Interviewer: What is the target?

Designer: It is uL14c, a protein of the chloroplast ribosome's large subunit. The site is a patch of strands and neighbouring loops that mixes hydrophobic and charged side chains, and the binder is a nanobody. Every structure and binding effect here is computed, not measured.

Interviewer: The target sequence is: MIQPQTHLNVADNSGARELMCIRILGASNRRYAYIGDIVVAVIKQAVPNTNLERSEVIRAVIVRTCKELKRSNGIIIQYDDNAAVVIDQEGNPKGTRIFCAIARELRQLNFTKIVSLAPEVL

The starting nanobody is: AVQLQASGGGFVQPGGSLRLSCAASGFTISTYTMGWFRQAPGKEREFVSAIFQIIDLDYYADSVKGRFTISRDNSKNTVYLQMNSLRAEDTATYYCAAAKRNFLGDEEKYDYWGQGTQVTVSS

This is the structural model for those sequences.
């Protein structure tokens, strides 16, 4: 379950390595973030000499979750981690590459730019 | 020169309210993260609240969440902290600060500091 204080891996080359969720954007009563939700997060680890720093607050979209995802065809998908992609105010990825698989639901949620950078969409 | 002038402190009974103001000069607050910190006697300075520059996001320390509200008025170049339901443990000198980037809670990342305003909550 992704909620405030949940740590997230970064699935891009933006310079951030680990995030901690501090707020879930969207409906005011949501306790948990799911695939395609946008969160505000603080950077807990970053690559040295990049534009992103530890303690910096950024926006990110959830692209993988450990929570089971039941699809309409009856298949259940579960990823090995909770992961996010760092985005700007307009929803564009800050990195140029995405690592590992991301959820196919992101295409239906209109994250087409993120999907286009991913090596695998499951 | 850059200056931050904090005001609005005073004496108040428990359960009361105060509104602090932080007037900025020498820079435009809309391009900065504006934060409030506080320091009680004998304690380290602690984070209270911040409002971030490029997202209309306010954030609060757990100890004040639900009671304090940060806001800004860009036309007056001023940040406010509305403090409601005040408690004795809120007694401190309150400082406003500004940072060029969106940093959470790290006082060393803040570039400019005001001189502070005293808030005393006692019966």
């Amino acid at each position: 379950m992704i909620q405030p204080q949940t740590h997230l891996n970064v699935a891009d080359n933006s310079g951030a390595r680990e995030l901690m969720c501090i707020r879930i954007l969207g409906a005011s009563n949501r306790r948990y973030a799911y695939i395609g939700d946008i969160v505000v997060a603080v950077i807990k680890q970053a690559v040295p000499n990049t534009n992103l720093e530890r303690s910096e607050v950024i926006r990110a979209v959830i692209v993988r979750t450990c929570k089971e995802l039941k699809r309409s065809n009856g298949i259940i998908i579960q990823y090995d981690d909770n992961a996010a992609v760092v985005i700007d105010q307009e929803g564009n990825p800050k990195g140029t590459r995405i690592f590992c698989a991301i959820a196919r639901e992101l295409r239906q949620l209109n994250f087409t730019k993120i999907v286009s950078l991913a090596p695998e969409v499951l | 020169a850059v200056q931050l002038q904090a005001s609005g402190g005073g004496f108040v009974q428990p359960g009361g309210s105060l509104r602090l103001s932080c007037a900025a000069s020498g820079f435009t607050i809309s391009t900065y993260t504006m934060g409030w910190f506080r320091q009680a006697p004998g304690k380290e300075r602690e984070f209270v609240s911040a409002i971030f520059q490029i997202i209309d996001l306010d954030y609060y320390a757990d100890s004040v969440k639900g009671r304090f509200t940060i806001s800004r008025d860009n036309s007056k170049n001023t940040v406010y902290l509305q403090m409601n339901s005040l408690r004795a443990e809120d007694t401190a000198t309150y400082y406003c600060a500004a940072a060029k980037r969106n940093f959470l809670g790290d006082e060393e990342k803040y570039d400019y500091w005001g001189q502070g305003t005293q808030v005393t909550v006692s019966s």

Numbering runs sequentially along each chain, not by an antibody scheme. What does Y59V do in the binder's CDR2 loop?

Designer: The mutant ranks lower than the start, which remains the working design. Y59 rests against target I22, while valine cannot be placed reliably. It may be too short to reach that hydrophobic partner.

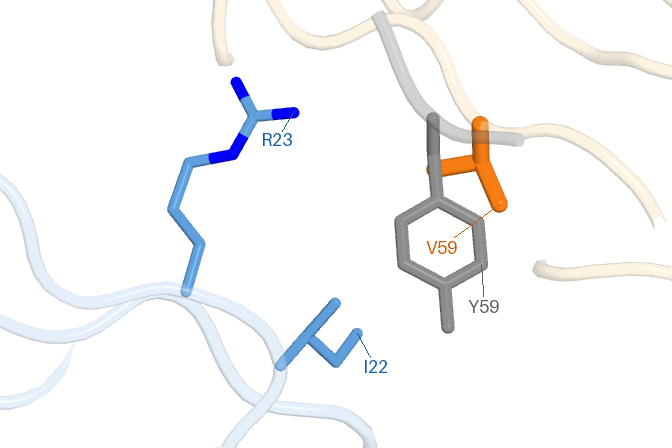
Y59V beside target I22 and R23, with the old side chain gray, the new one orange and target residues blue. Only one of the repeated predictions is pictured each time, with dashes for its possible hydrogen bonds; the description keeps to bonds found in a majority of the models.

Interviewer: And N102T, in CDR3?

Designer: Computed binding goes down. N102 makes a backbone-to-backbone hydrogen bond with target V57, and threonine's position is uncertain. Its branching near the main chain might disturb the loop.

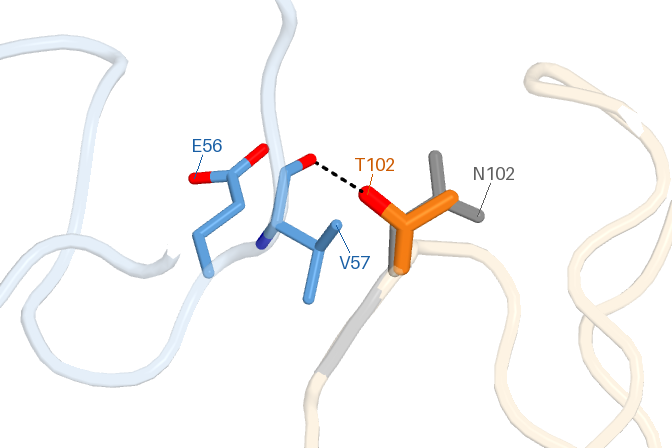
N102T with target E56 and V57.

Interviewer: What about R101H with F103M, in the same loop?

Designer: The pair is predicted to bind worse. R101 forms salt bridges with target E53 and E56 and a hydrogen bond to the backbone of target N51, while F103 lies against target E53, S55 and E56. Neither replacement has a clear placement. Histidine, being mostly neutral, could weaken the charge pairing, but either edit may be responsible.

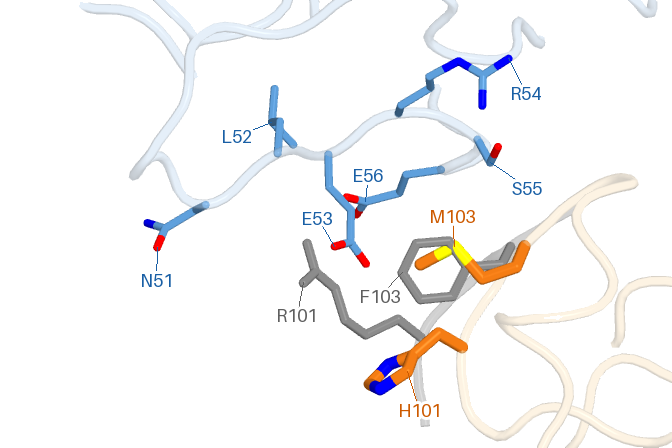
R101H and F103M with target N51 through E56.

Interviewer: How do D58S in CDR2 and D106E in CDR3 fare together?

Designer: The modelled interface deteriorates. D58 has a salt bridge and a backbone hydrogen bond with target R23, and D106 hydrogen-bonds to target S55. The new contacts are uncertain. Serine lacks the charge and glutamate may overreach, though their effects cannot be separated.

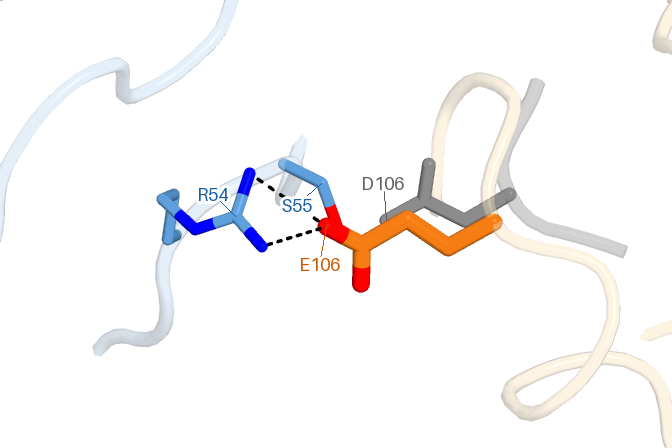
D106E with target R54 and S55.

Interviewer: And I55T in CDR2, combined with R101N?

Designer: That mutant ranks lower. I55 only grazes target Q89, whereas R101 engages the target's two glutamates. Neither new residue is reliably positioned, so the lost positive charge is only a suspect.

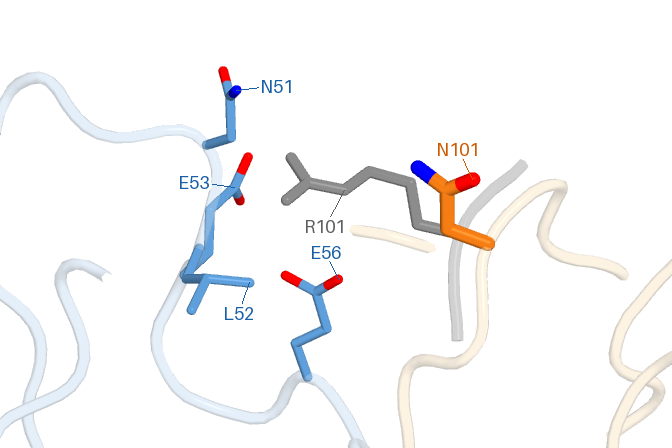
R101N with target N51, L52, E53 and E56.

Interviewer: What happens with D58Y?

Designer: It is predicted to bind worse. Tyrosine takes no well-defined position, and a bulky neutral ring cannot reproduce aspartate's salt bridge to target R23. Size or charge could account for the drop.

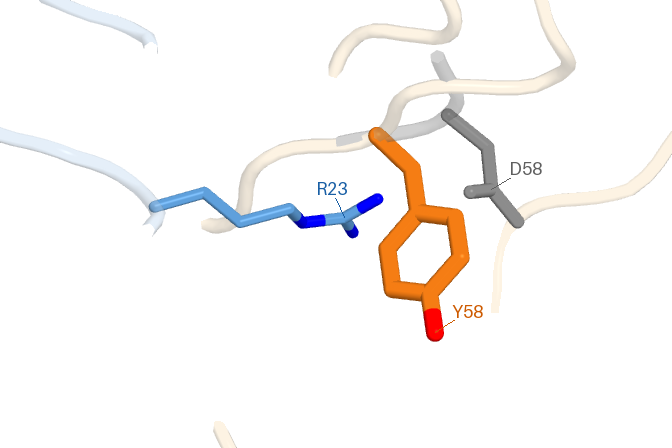
D58Y with target R23.

Interviewer: What about R101K?

Designer: Computed binding is about unchanged, so the working design keeps arginine. Lysine retains the salt bridges to target E53 and E56 and the bond to the target's N51 backbone. Either long, positive side chain seems to suit this acidic spot.

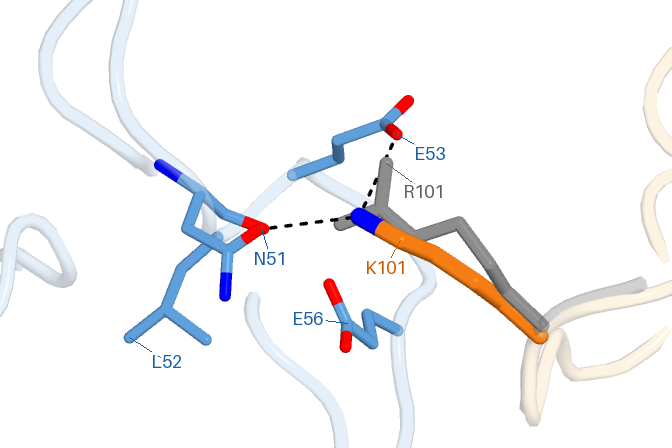
R101K with target N51, L52, E53 and E56.

Interviewer: And R101W?

Designer: The modelled interface deteriorates. Tryptophan has no dependable placement and no charge to offer the target's glutamates, which suggests that bulk cannot stand in for salt bridges.

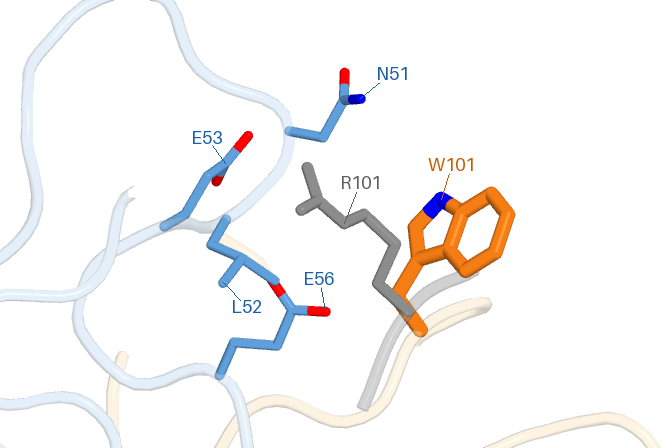
R101W with target N51, L52, E53 and E56.

Interviewer: How does F103Y compare?

Designer: It ranks about level and is not kept. Tyrosine still lies against target E53 and E56 and adds a hydrogen bond to E53, but loses the packing against target S55. The gain and loss may cancel.

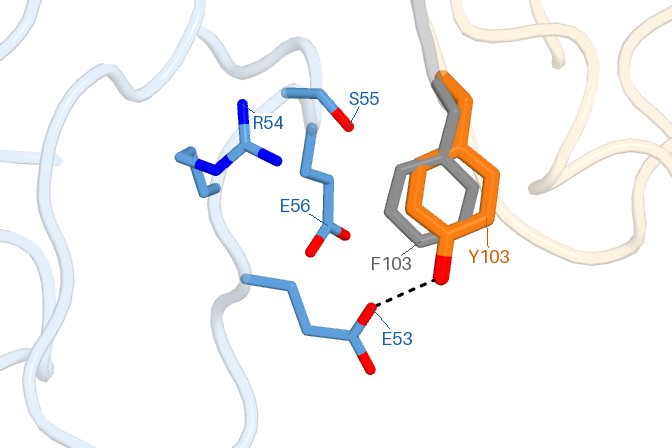
F103Y with target E53 through E56.

Interviewer: What does R101L do?

Designer: Computed binding goes down. Where leucine sits is unclear, but its hydrocarbon side chain can supply neither arginine's salt bridges nor its hydrogen bond, which probably explains the result.

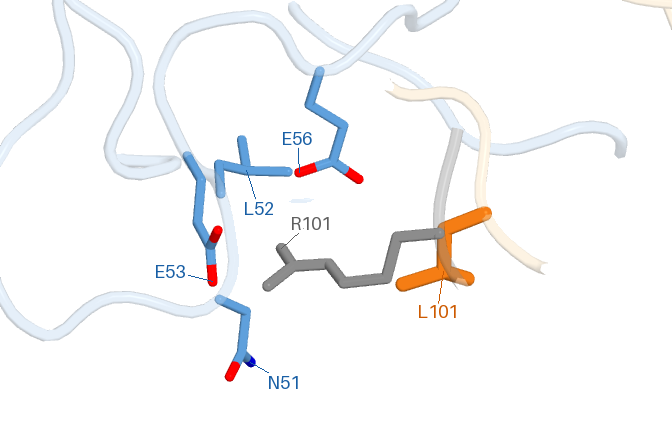
R101L with target N51, L52, E53 and E56.

Interviewer: And N102H?

Designer: This mutant ranks lower. Histidine could in principle keep the backbone bond to target V57, but its placement is too uncertain to tell. The contacts leave the decline unexplained.

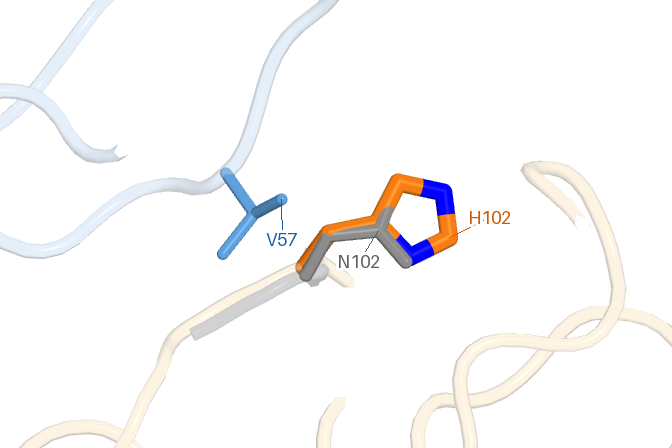
N102H with target V57.

Interviewer: What about R101F together with F103L?

Designer: That combination is predicted to bind far worse. It removes both the charge that pairs with target E53 and E56 and the ring at 103 that lies against them, and neither replacement settles clearly. Disturbing both neighbours may compound the cost, although neither edit appears alone.

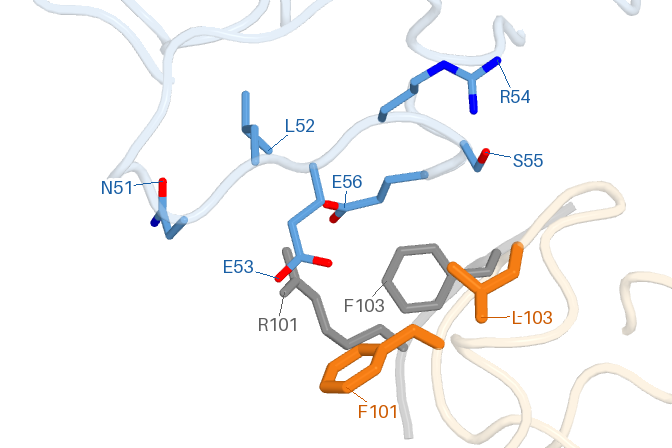
R101F and F103L with target N51 through E56.

Interviewer: How about F52E with L57F, both in CDR2?

Designer: The modelled interface deteriorates, so the start is still the working design. F52 contacts target V57, and binder L57 contacts target R23 and V40. The new arrangement is unresolved. Glutamate may put a charge against a hydrophobic surface, or phenylalanine may crowd leucine's space.

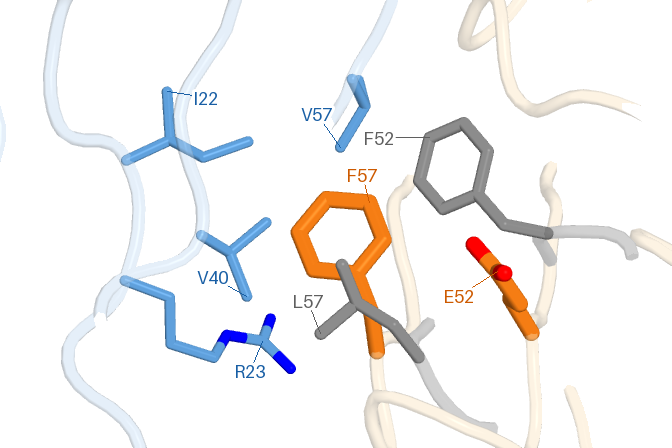
F52E and L57F with target I22, R23, V40 and V57.

Interviewer: What does N102P do?

Designer: Computed binding goes up, and this becomes the working design. Proline keeps the backbone hydrogen bond with target V57 and adds packing against target E56. It has no amide hydrogen to donate, but its carbonyl can still accept one. Its ring may also steady CDR3 in a way that threonine and histidine cannot.

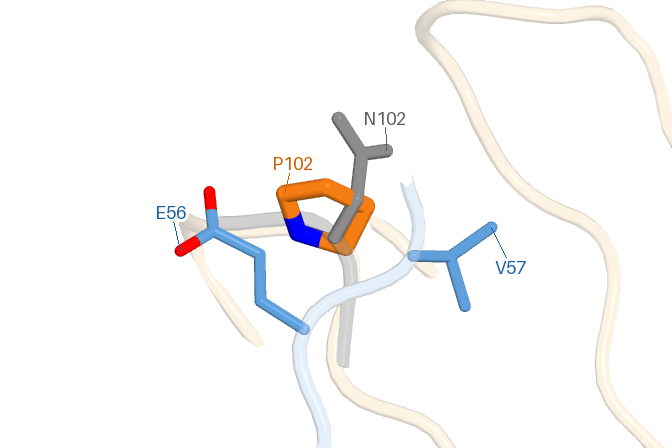
N102P with target E56 and V57.

Interviewer: From there, what about R101K with P102D?

Designer: The mutant ranks higher, and both edits are carried forward. Lysine preserves arginine's bonds to target N51, E53 and E56. Aspartate keeps the backbone bond with target V57 but gives up proline's packing against E56. Elsewhere, binder I55 gains contact with target I58, and binder D58 loses its salt bridge to target R23.

These contacts do not clearly explain the improvement. R101K alone makes little difference beside N102, which points to aspartate or the combination without deciding between them.

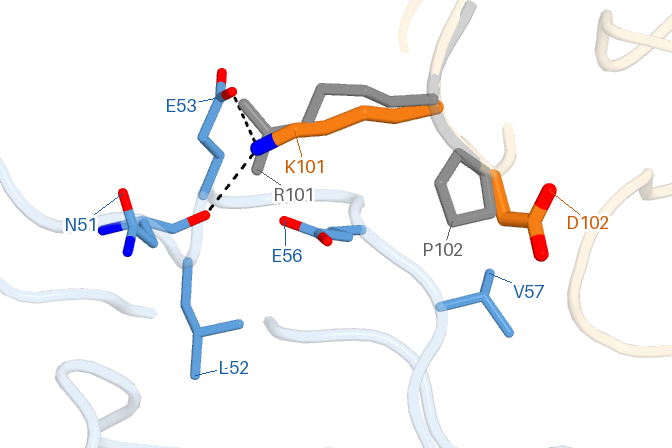
R101K and P102D with target N51, L52, E53, E56 and V57.

Interviewer: And I55V with F103I?

Designer: The modelled interface improves, and both edits join the working design. Beforehand, I55 lies against target V40, V57, I58 and R59. The smaller valine touches target L25 instead, while binder I54 picks up V40, I58 and R59 and loses a backbone hydrogen bond to target Q89. In CDR3, I103 keeps contact with target S55 and E56 but not E53, and binder L104 loses contact with target I22.

CDR2 may fit the hydrophobic strand surface better after this repacking, but neither edit can take the credit alone.

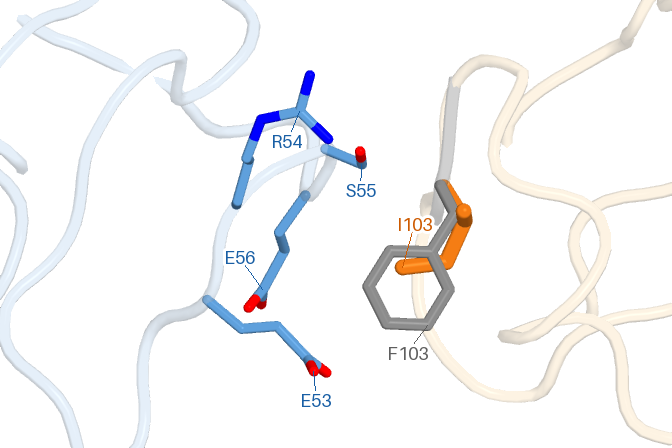
F103I with target E53 through E56.

Interviewer: Which design ranks highest overall?

Designer: The one carrying I55V, R101K, N102D and F103I relative to the start. It is predicted to bind far better than the starting nanobody, and its interface is modelled with confidence.

Its sequence is: AVQLQASGGGFVQPGGSLRLSCAASGFTISTYTMGWFRQAPGKEREFVSAIFQIVDLDYYADSVKGRFTISRDNSKNTVYLQMNSLRAEDTATYYCAAAKKDILGDEEKYDYWGQGTQVTVSS

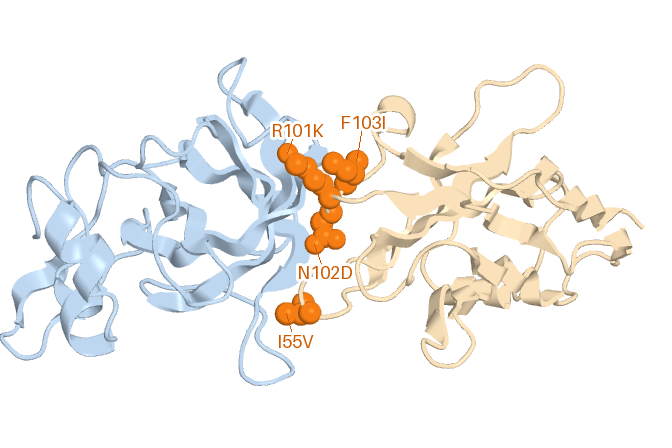
The final complex, with the target pale blue, the binder pale orange and side chains that differ from the start as orange spheres.

Interviewer: So what does this target want from a binder?

Designer: In CDR3, the predictions favor lysine or arginine at 101, facing target E53 and E56. The backbones of binder 102 and 104 pair with target V57 and S55, supported by L104 against target V42 and D106 bonded to target S55. The side chain at 102 still matters: proline ranks well, as does aspartate alongside K101. Position 103 accommodates phenylalanine or tyrosine, or isoleucine together with V55.

In CDR2, they favor hydrophobic side chains at 52, 54, 55 and 57 over the surface around target I22, L25, V40, V57 and I58, with tyrosine at 59 reaching I22. Binder D58 keeps a backbone bond to target R23, though its salt bridge appears dispensable.

The predictions argue against uncharged residues at 101, threonine or histidine at 102, tyrosine at 58 and valine at 59. F52E with L57F, and D58S with D106E, are disfavored as pairs, with no verdict on the individual edits.